Designing a minibinder against nitrogen regulatory protein P-II 1

An isoleucine sat at the start of a loop near the C-terminus of the target, nitrogen regulatory protein P-II 1 from Eubacteriales, flanked by arginines and following directly on a β-strand. A 68-residue minibinder was modelled against this site. All structures and binding outcomes described here came from computation, and none was measured.

Target sequence: MKKIEAIVRPEQIEILKDALLKAKINGITINQVFGCGNQYGWTEYHRGTEIIMNTLPKVEFKIVVPDDRLEEIISIIVQNSQTGEVGDGKIFVTEVIDCIRIRSGERGNAAL

Starting binder: SIPETLKAISELFEAYKGASDEAQQIAVEIARAIIKDYIENDAEEQYLDKIIVLTKNNGVLGVELFDN

The binder's first strand paired with the target backbone from E95 to I102, the isoleucine in question. Its second helix covered target I97, I100 and I102, and its second strand reached target K3, T29 and K62. Each candidate was built from and compared with the working design, the best one up to that point. Replacements always refer to the binder.

The first candidate combined R32E, I39E and K56I. In the second helix, R32 had formed a salt bridge with target D98 close to target R107, and I39 had rested on target I102 and G105. K56, in the first strand, had lain against target I97 with a backbone hydrogen bond to target E95. Predicted engagement of the target waned. I56 kept the lysine's contacts, but neither glutamate made a steady one. Putting a charge beside the nonpolar target I102 may have been costly, though no replacement was isolated.

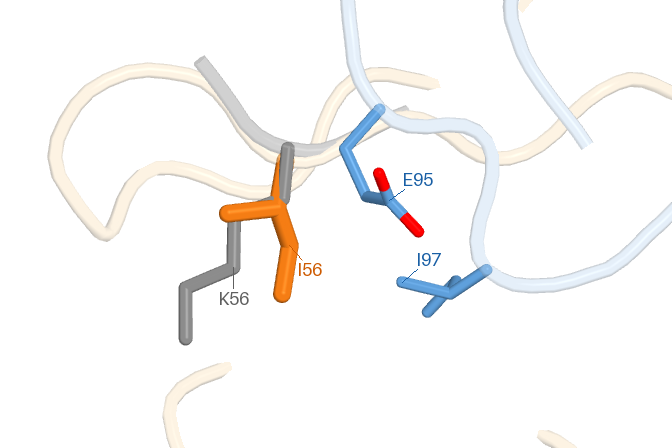
K56I beside target E95 and I97, with the old side chain gray, the new one orange and target residues blue. Only one of the repeated predictions is pictured each time, with dashes for its possible hydrogen bonds; only those that persist from model to model count as bonds in the text.

R32E next appeared with Y47M and I51L. R32 had sat between target D98 and R107, loop residue Y47 had grazed target I102, and strand residue I51 had touched target C99. Placed in the working design, the set shifted predicted binding favorably and was kept. E32 formed a salt bridge with target R107, at the price of lying near the like-charged D98. L51 extended to target R101 and A111, while M47 still only grazed target I102. The new charge pairing or the leucine's broader packing could have been responsible.

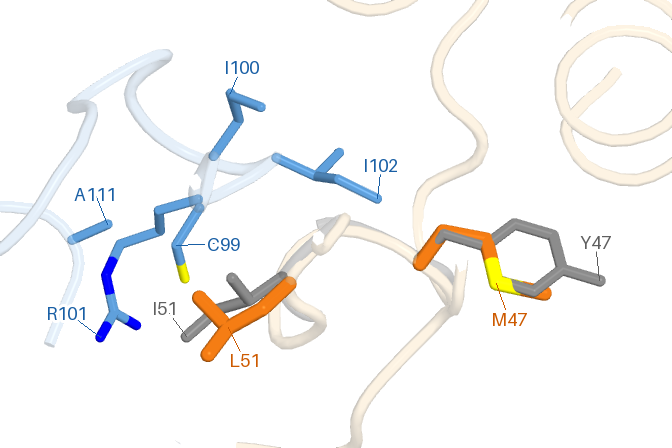
I51L and Y47M with target C99, I100, R101, I102 and A111.

Another candidate carried L48F, K56R and L65F. Loop residue L48 had packed against target R103 and bonded to its backbone, K56 had contacted target E95 and I97, and second-strand L65 had brushed target I102. The variant showed poorer predicted binding. F48 and R56 preserved the old contacts, and F65 and M47 settled on target I102, but binder D49 lost its salt bridge to target R103. The bulkier side chains may have displaced the loop.

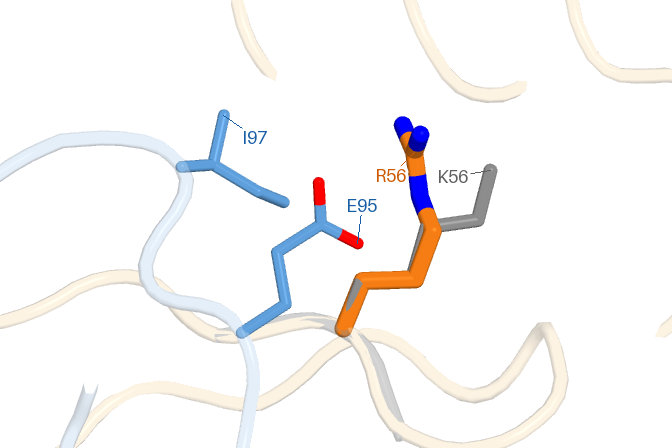
K56R beside target E95 and I97.

D49F, L54V and D67F were made together. D49 had paired with target R103, first-strand L54 had made backbone hydrogen bonds to target I97 and D98, and second-strand D67 had bonded to target T29 through the backbone. With these introduced, predicted affinity fell sharply. The model could not place the binder reliably, so the cause could not be assigned among the three.

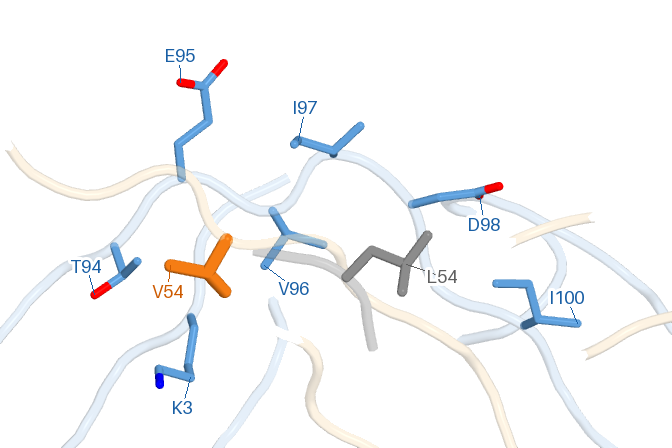
L54V overlaid on the earlier design's pose, near target T94 through D98 and I100.

The binder was then altered by L61S, at a second-strand leucine that had only skimmed target I97. Its predicted grip loosened greatly, and no dependable complex emerged. So light a contact hardly explained this, and the leucine may instead have supported the binder's own fold in a way a small polar serine could not.

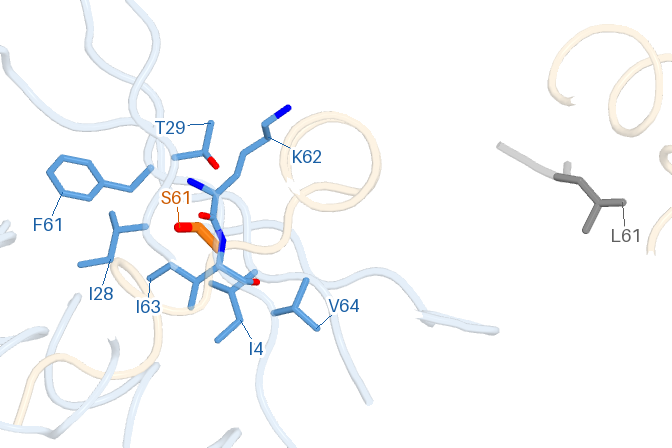
L61S overlaid on the earlier design's pose, with target residues including I28, T29, K62 and V64.

L54E, K56L and D67S changed residues that had made backbone bonds to target I97 and D98, to E95, and to T29, respectively. Computed engagement dropped steeply, leaving the binder's position uncertain. A glutamate at 54 would have brought negative charge next to target D98, one plausible cause among the three replacements.

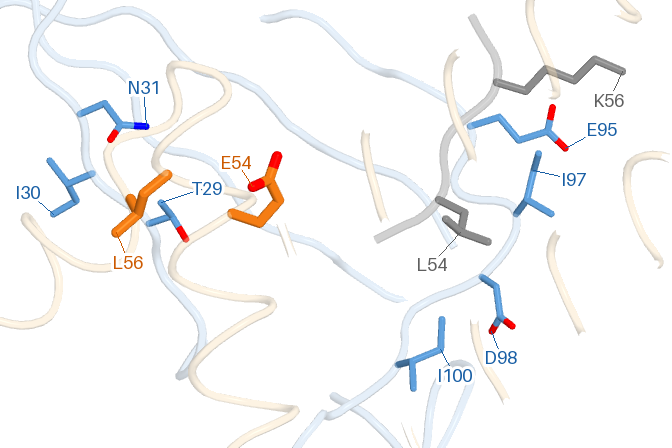
L54E and K56L overlaid on the earlier design's pose, with target residues including E95, I97, D98 and I100.

D49A replaced the loop aspartate that had paired with target R103. In the working design, it left predicted binding about where it was and was not kept. A49 made only glancing contact with the arginine, and M47 moved onto target I102. The salt bridge appeared dispensable, so its loss alone probably did not explain the L48F, K56R and L65F result.

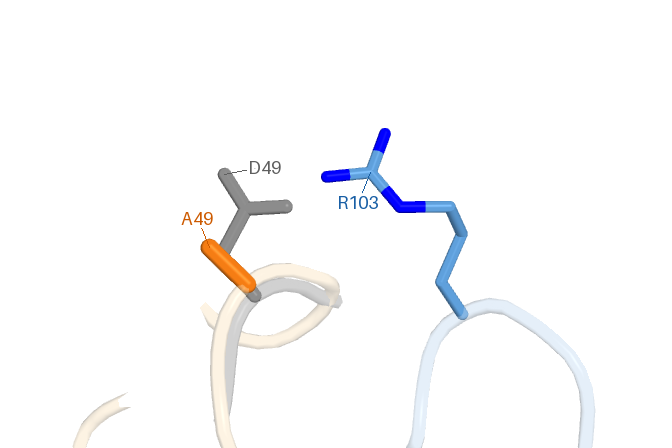
D49A beside target R103.

F66L changed a second-strand phenylalanine that had lain across target K3, K62, I63 and V64. The variant showed better predicted binding and became the working design. L66 packed against target T29 and K62. Although it touched less of the target, the smaller aliphatic side chain may have fitted this part of the sheet more comfortably than the rigid ring.

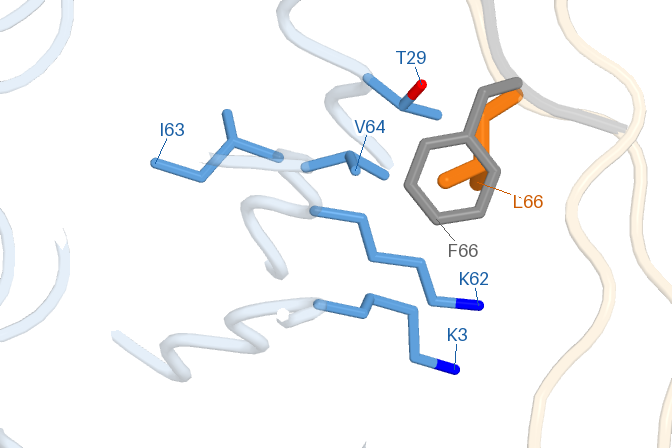
F66L with target K3, T29, K62, I63 and V64.

V28I lengthened a second-helix residue that had rested on target I97. With it introduced, predicted affinity held roughly steady, and valine was retained. The isoleucine met the same target residue, so its extra carbon apparently added little.

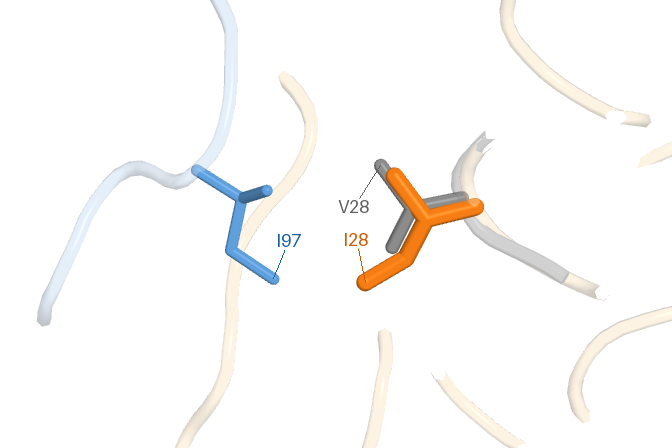
V28I beside target I97.

The binder was next altered by A19Q, G62S and D67N. Loop residue A19 and second-strand G62 had made no lasting target contact, while D67 had packed against and bonded to target T29. The modelled grip stayed much as it was, and the set was dropped. Q19 and S62 remained clear of the target, and N67 added a hydrogen bond to the backbone of target I28. Binder T55 gained packing on target K3 and V96, while binder E64 lost its packing on target K3.

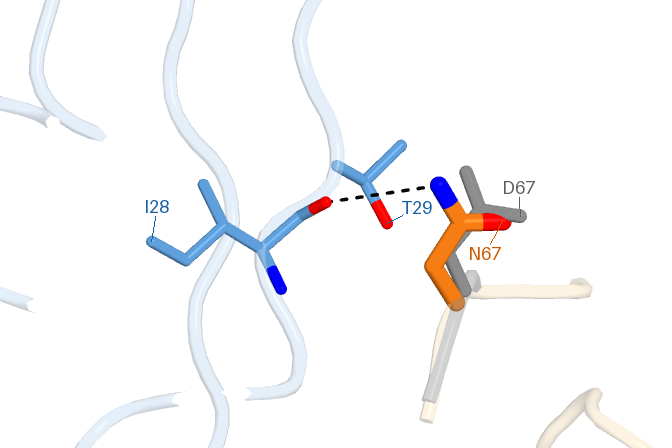
D67N with target I28 and T29.

I39V, D49F and N68Q formed another candidate. I39 had covered target I102 and G105, D49 had paired with target R103, and terminal N68 had lightly touched target N26, G27, R101 and A111. Predicted engagement waned severely, with no trustworthy placement. Both candidates containing D49F had now ended this way, whereas alanine was tolerated. That cast suspicion on a bulky ring at 49, although it was never tested alone.

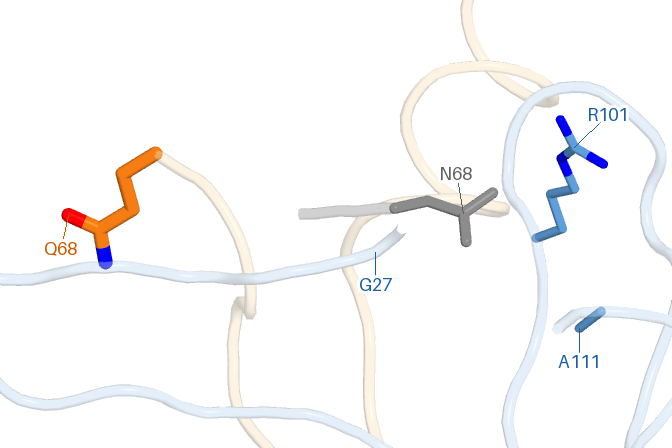
N68Q overlaid on the earlier design's pose, near target G27, R101 and A111.

I39M, L48E and L66A replaced nonpolar residues that had packed against target I102 and G105, I102 and R103, and T29 and K62, respectively. Together they shifted predicted binding very unfavorably. M39 kept its contacts and N68 gained a hydrogen bond to target R101, but E48 lost target I102 and A66 scarcely reached target T29. Lost nonpolar packing was the likely cost. If position 66 contributed, it preferred an intermediate size between alanine and phenylalanine.

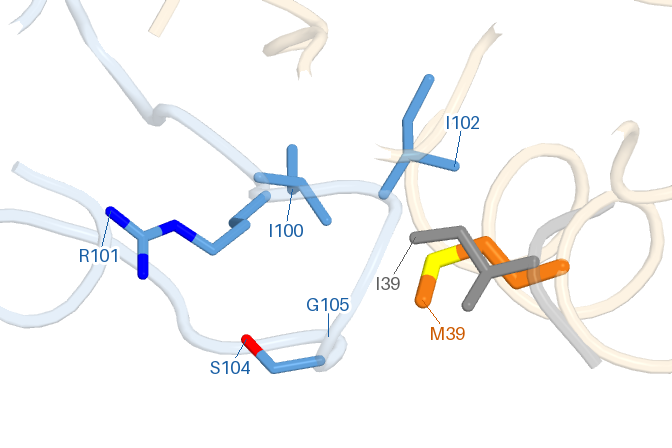
I39M with target I100, R101, I102, S104 and G105.

A43P changed a loop alanine that had just reached target I102. The variant showed essentially unchanged predicted binding and was not adopted. Proline packed more fully against that isoleucine, which may already have been adequately covered.

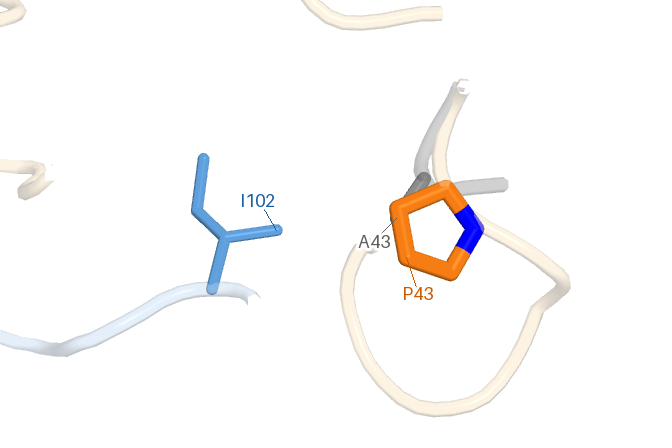
A43P beside target I102.

D67N was then tried alone, at the aspartate that had lain against target T29. Computed affinity held about steady, and aspartate stayed. N67 kept the backbone bond to target T29 and again bonded to target I28, while binder I39 lost contact with target G105. The negative charge seemed unnecessary here.

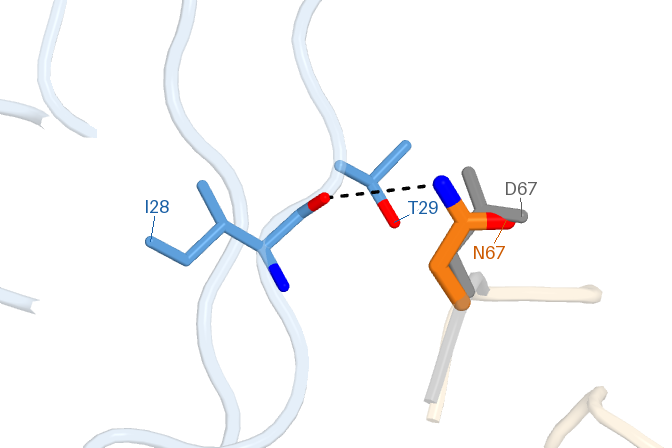
D67N alone, beside target I28 and T29.

The first strand was altered by V53A, L54P and K56V. V53 had packed against target V64 and V96, while L54 and K56 had bonded to the target's strand. The predicted grip loosened drastically, and the model settled on no credible arrangement. Proline lacks the backbone NH used in strand pairing and alanine offers little to pack with, so either could have contributed.

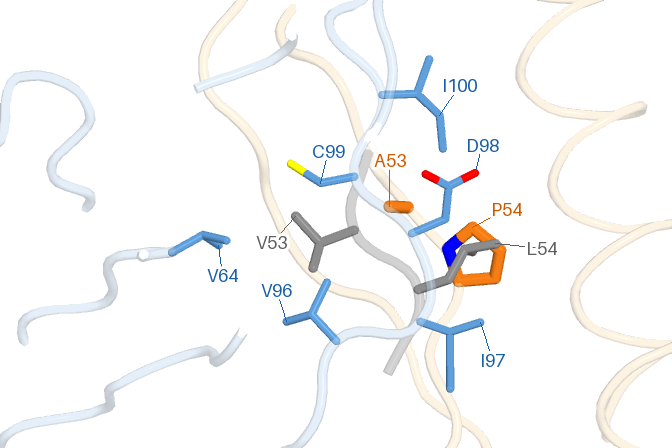
L54P and V53A overlaid on the earlier design's pose, near target V64 and V96 through I100.

G62S was tried by itself, at a glycine with no steady target contact. Predicted engagement persisted nearly unchanged, so glycine remained. The serine also stayed off the target, and binder T55 again picked up target K3 and V96 without evident benefit.

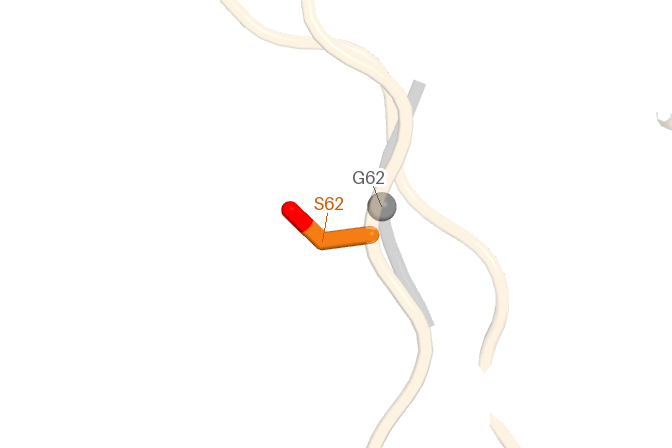
G62S, with no target residue near enough to draw.

E32P, Y38F and L54E were combined. E32 had paired with target R107, Y38 in the same helix had rested on target I102, and L54 had bonded to target I97 and D98. The set moved predicted binding far in the unfavorable direction and gave no reliable complex. Proline may have broken the helix, and glutamate may have been repelled by target D98. Every candidate altering L54 had fared very badly, though always with other replacements present.

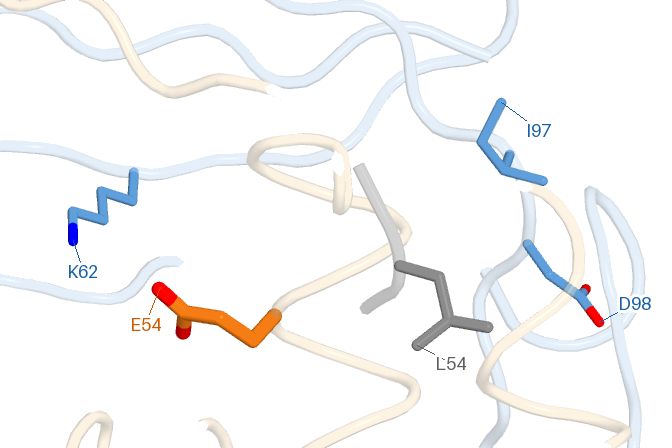
L54E overlaid on the earlier design's pose, with target K62, I97 and D98.

T55V changed a first-strand threonine that had packed against target T94. The variant showed much poorer predicted binding and could not be positioned with confidence. Valine has nearly the same shape, which suggested that the hydroxyl mattered, but the contacts did not show how.

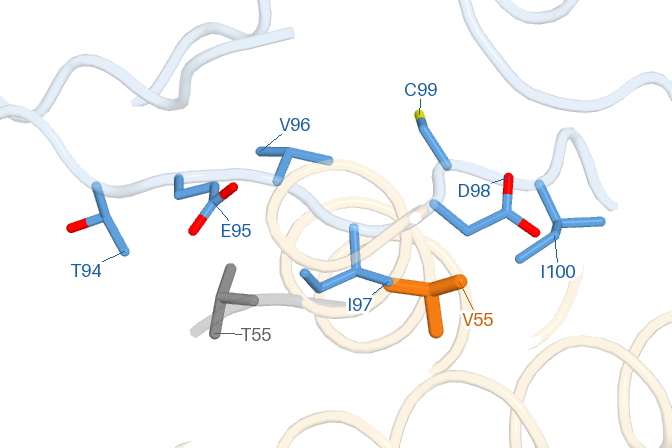
T55V overlaid on the earlier design's pose, along target T94 through I100.

T5L changed a first-helix residue with no persistent target contact. With it introduced, predicted affinity was about level, and it was not carried forward. L5 was likewise away from the interface, and binder L51 merely traded target A111 for I100.

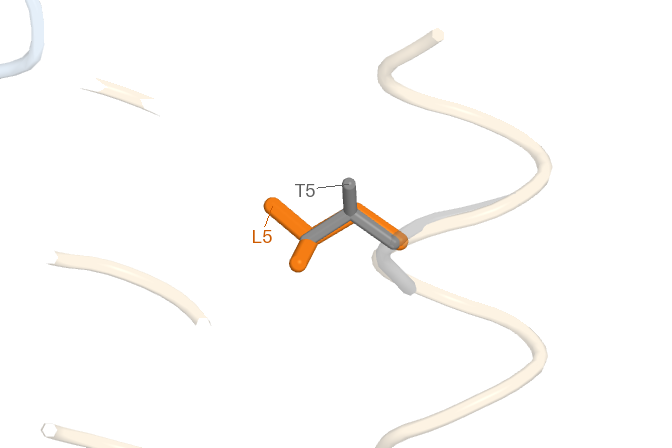
T5L, with no target residue within drawing range.

The best design overall carried R32E, Y47M, I51L and F66L. It was predicted to bind far better than the starting binder, with a confidently modelled interface.

Final binder: SIPETLKAISELFEAYKGASDEAQQIAVEIAEAIIKDYIENDAEEQMLDKLIVLTKNNGVLGVELLDN

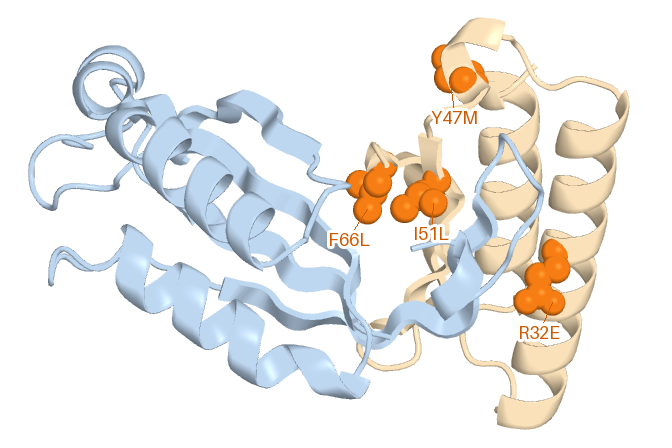
The whole final complex, with the target pale blue, the binder pale orange and side chains that differ from the start as orange spheres.

The predictions favored a binder whose residues 50 to 56 formed an unbroken strand along target E95 to I102, with valine at 53 against target V64 and V96, leucine at 54 and threonine at 55. They favored nonpolar cover for target I97, I100 and I102, supplied by binder V28, I35, Y38, I39 and L48, and a medium-sized leucine at 66 against target T29 and K62. Binder E64 paired with target K3 and K62 in both the starting and final designs. Glutamate at 32, facing target R107, and leucine at 51 were favored as part of a set, while binder positions 5, 28, 43, 49, 62 and 67 each tolerated a modest replacement.

The clearest replacements to avoid were L61S and T55V, each very damaging to predicted binding on its own. On the weaker evidence of combined replacements, the predictions also disfavored proline in the pairing strand or second helix, acidic residues at 39, 48 or 54, phenylalanine at 49 and alanine at 66.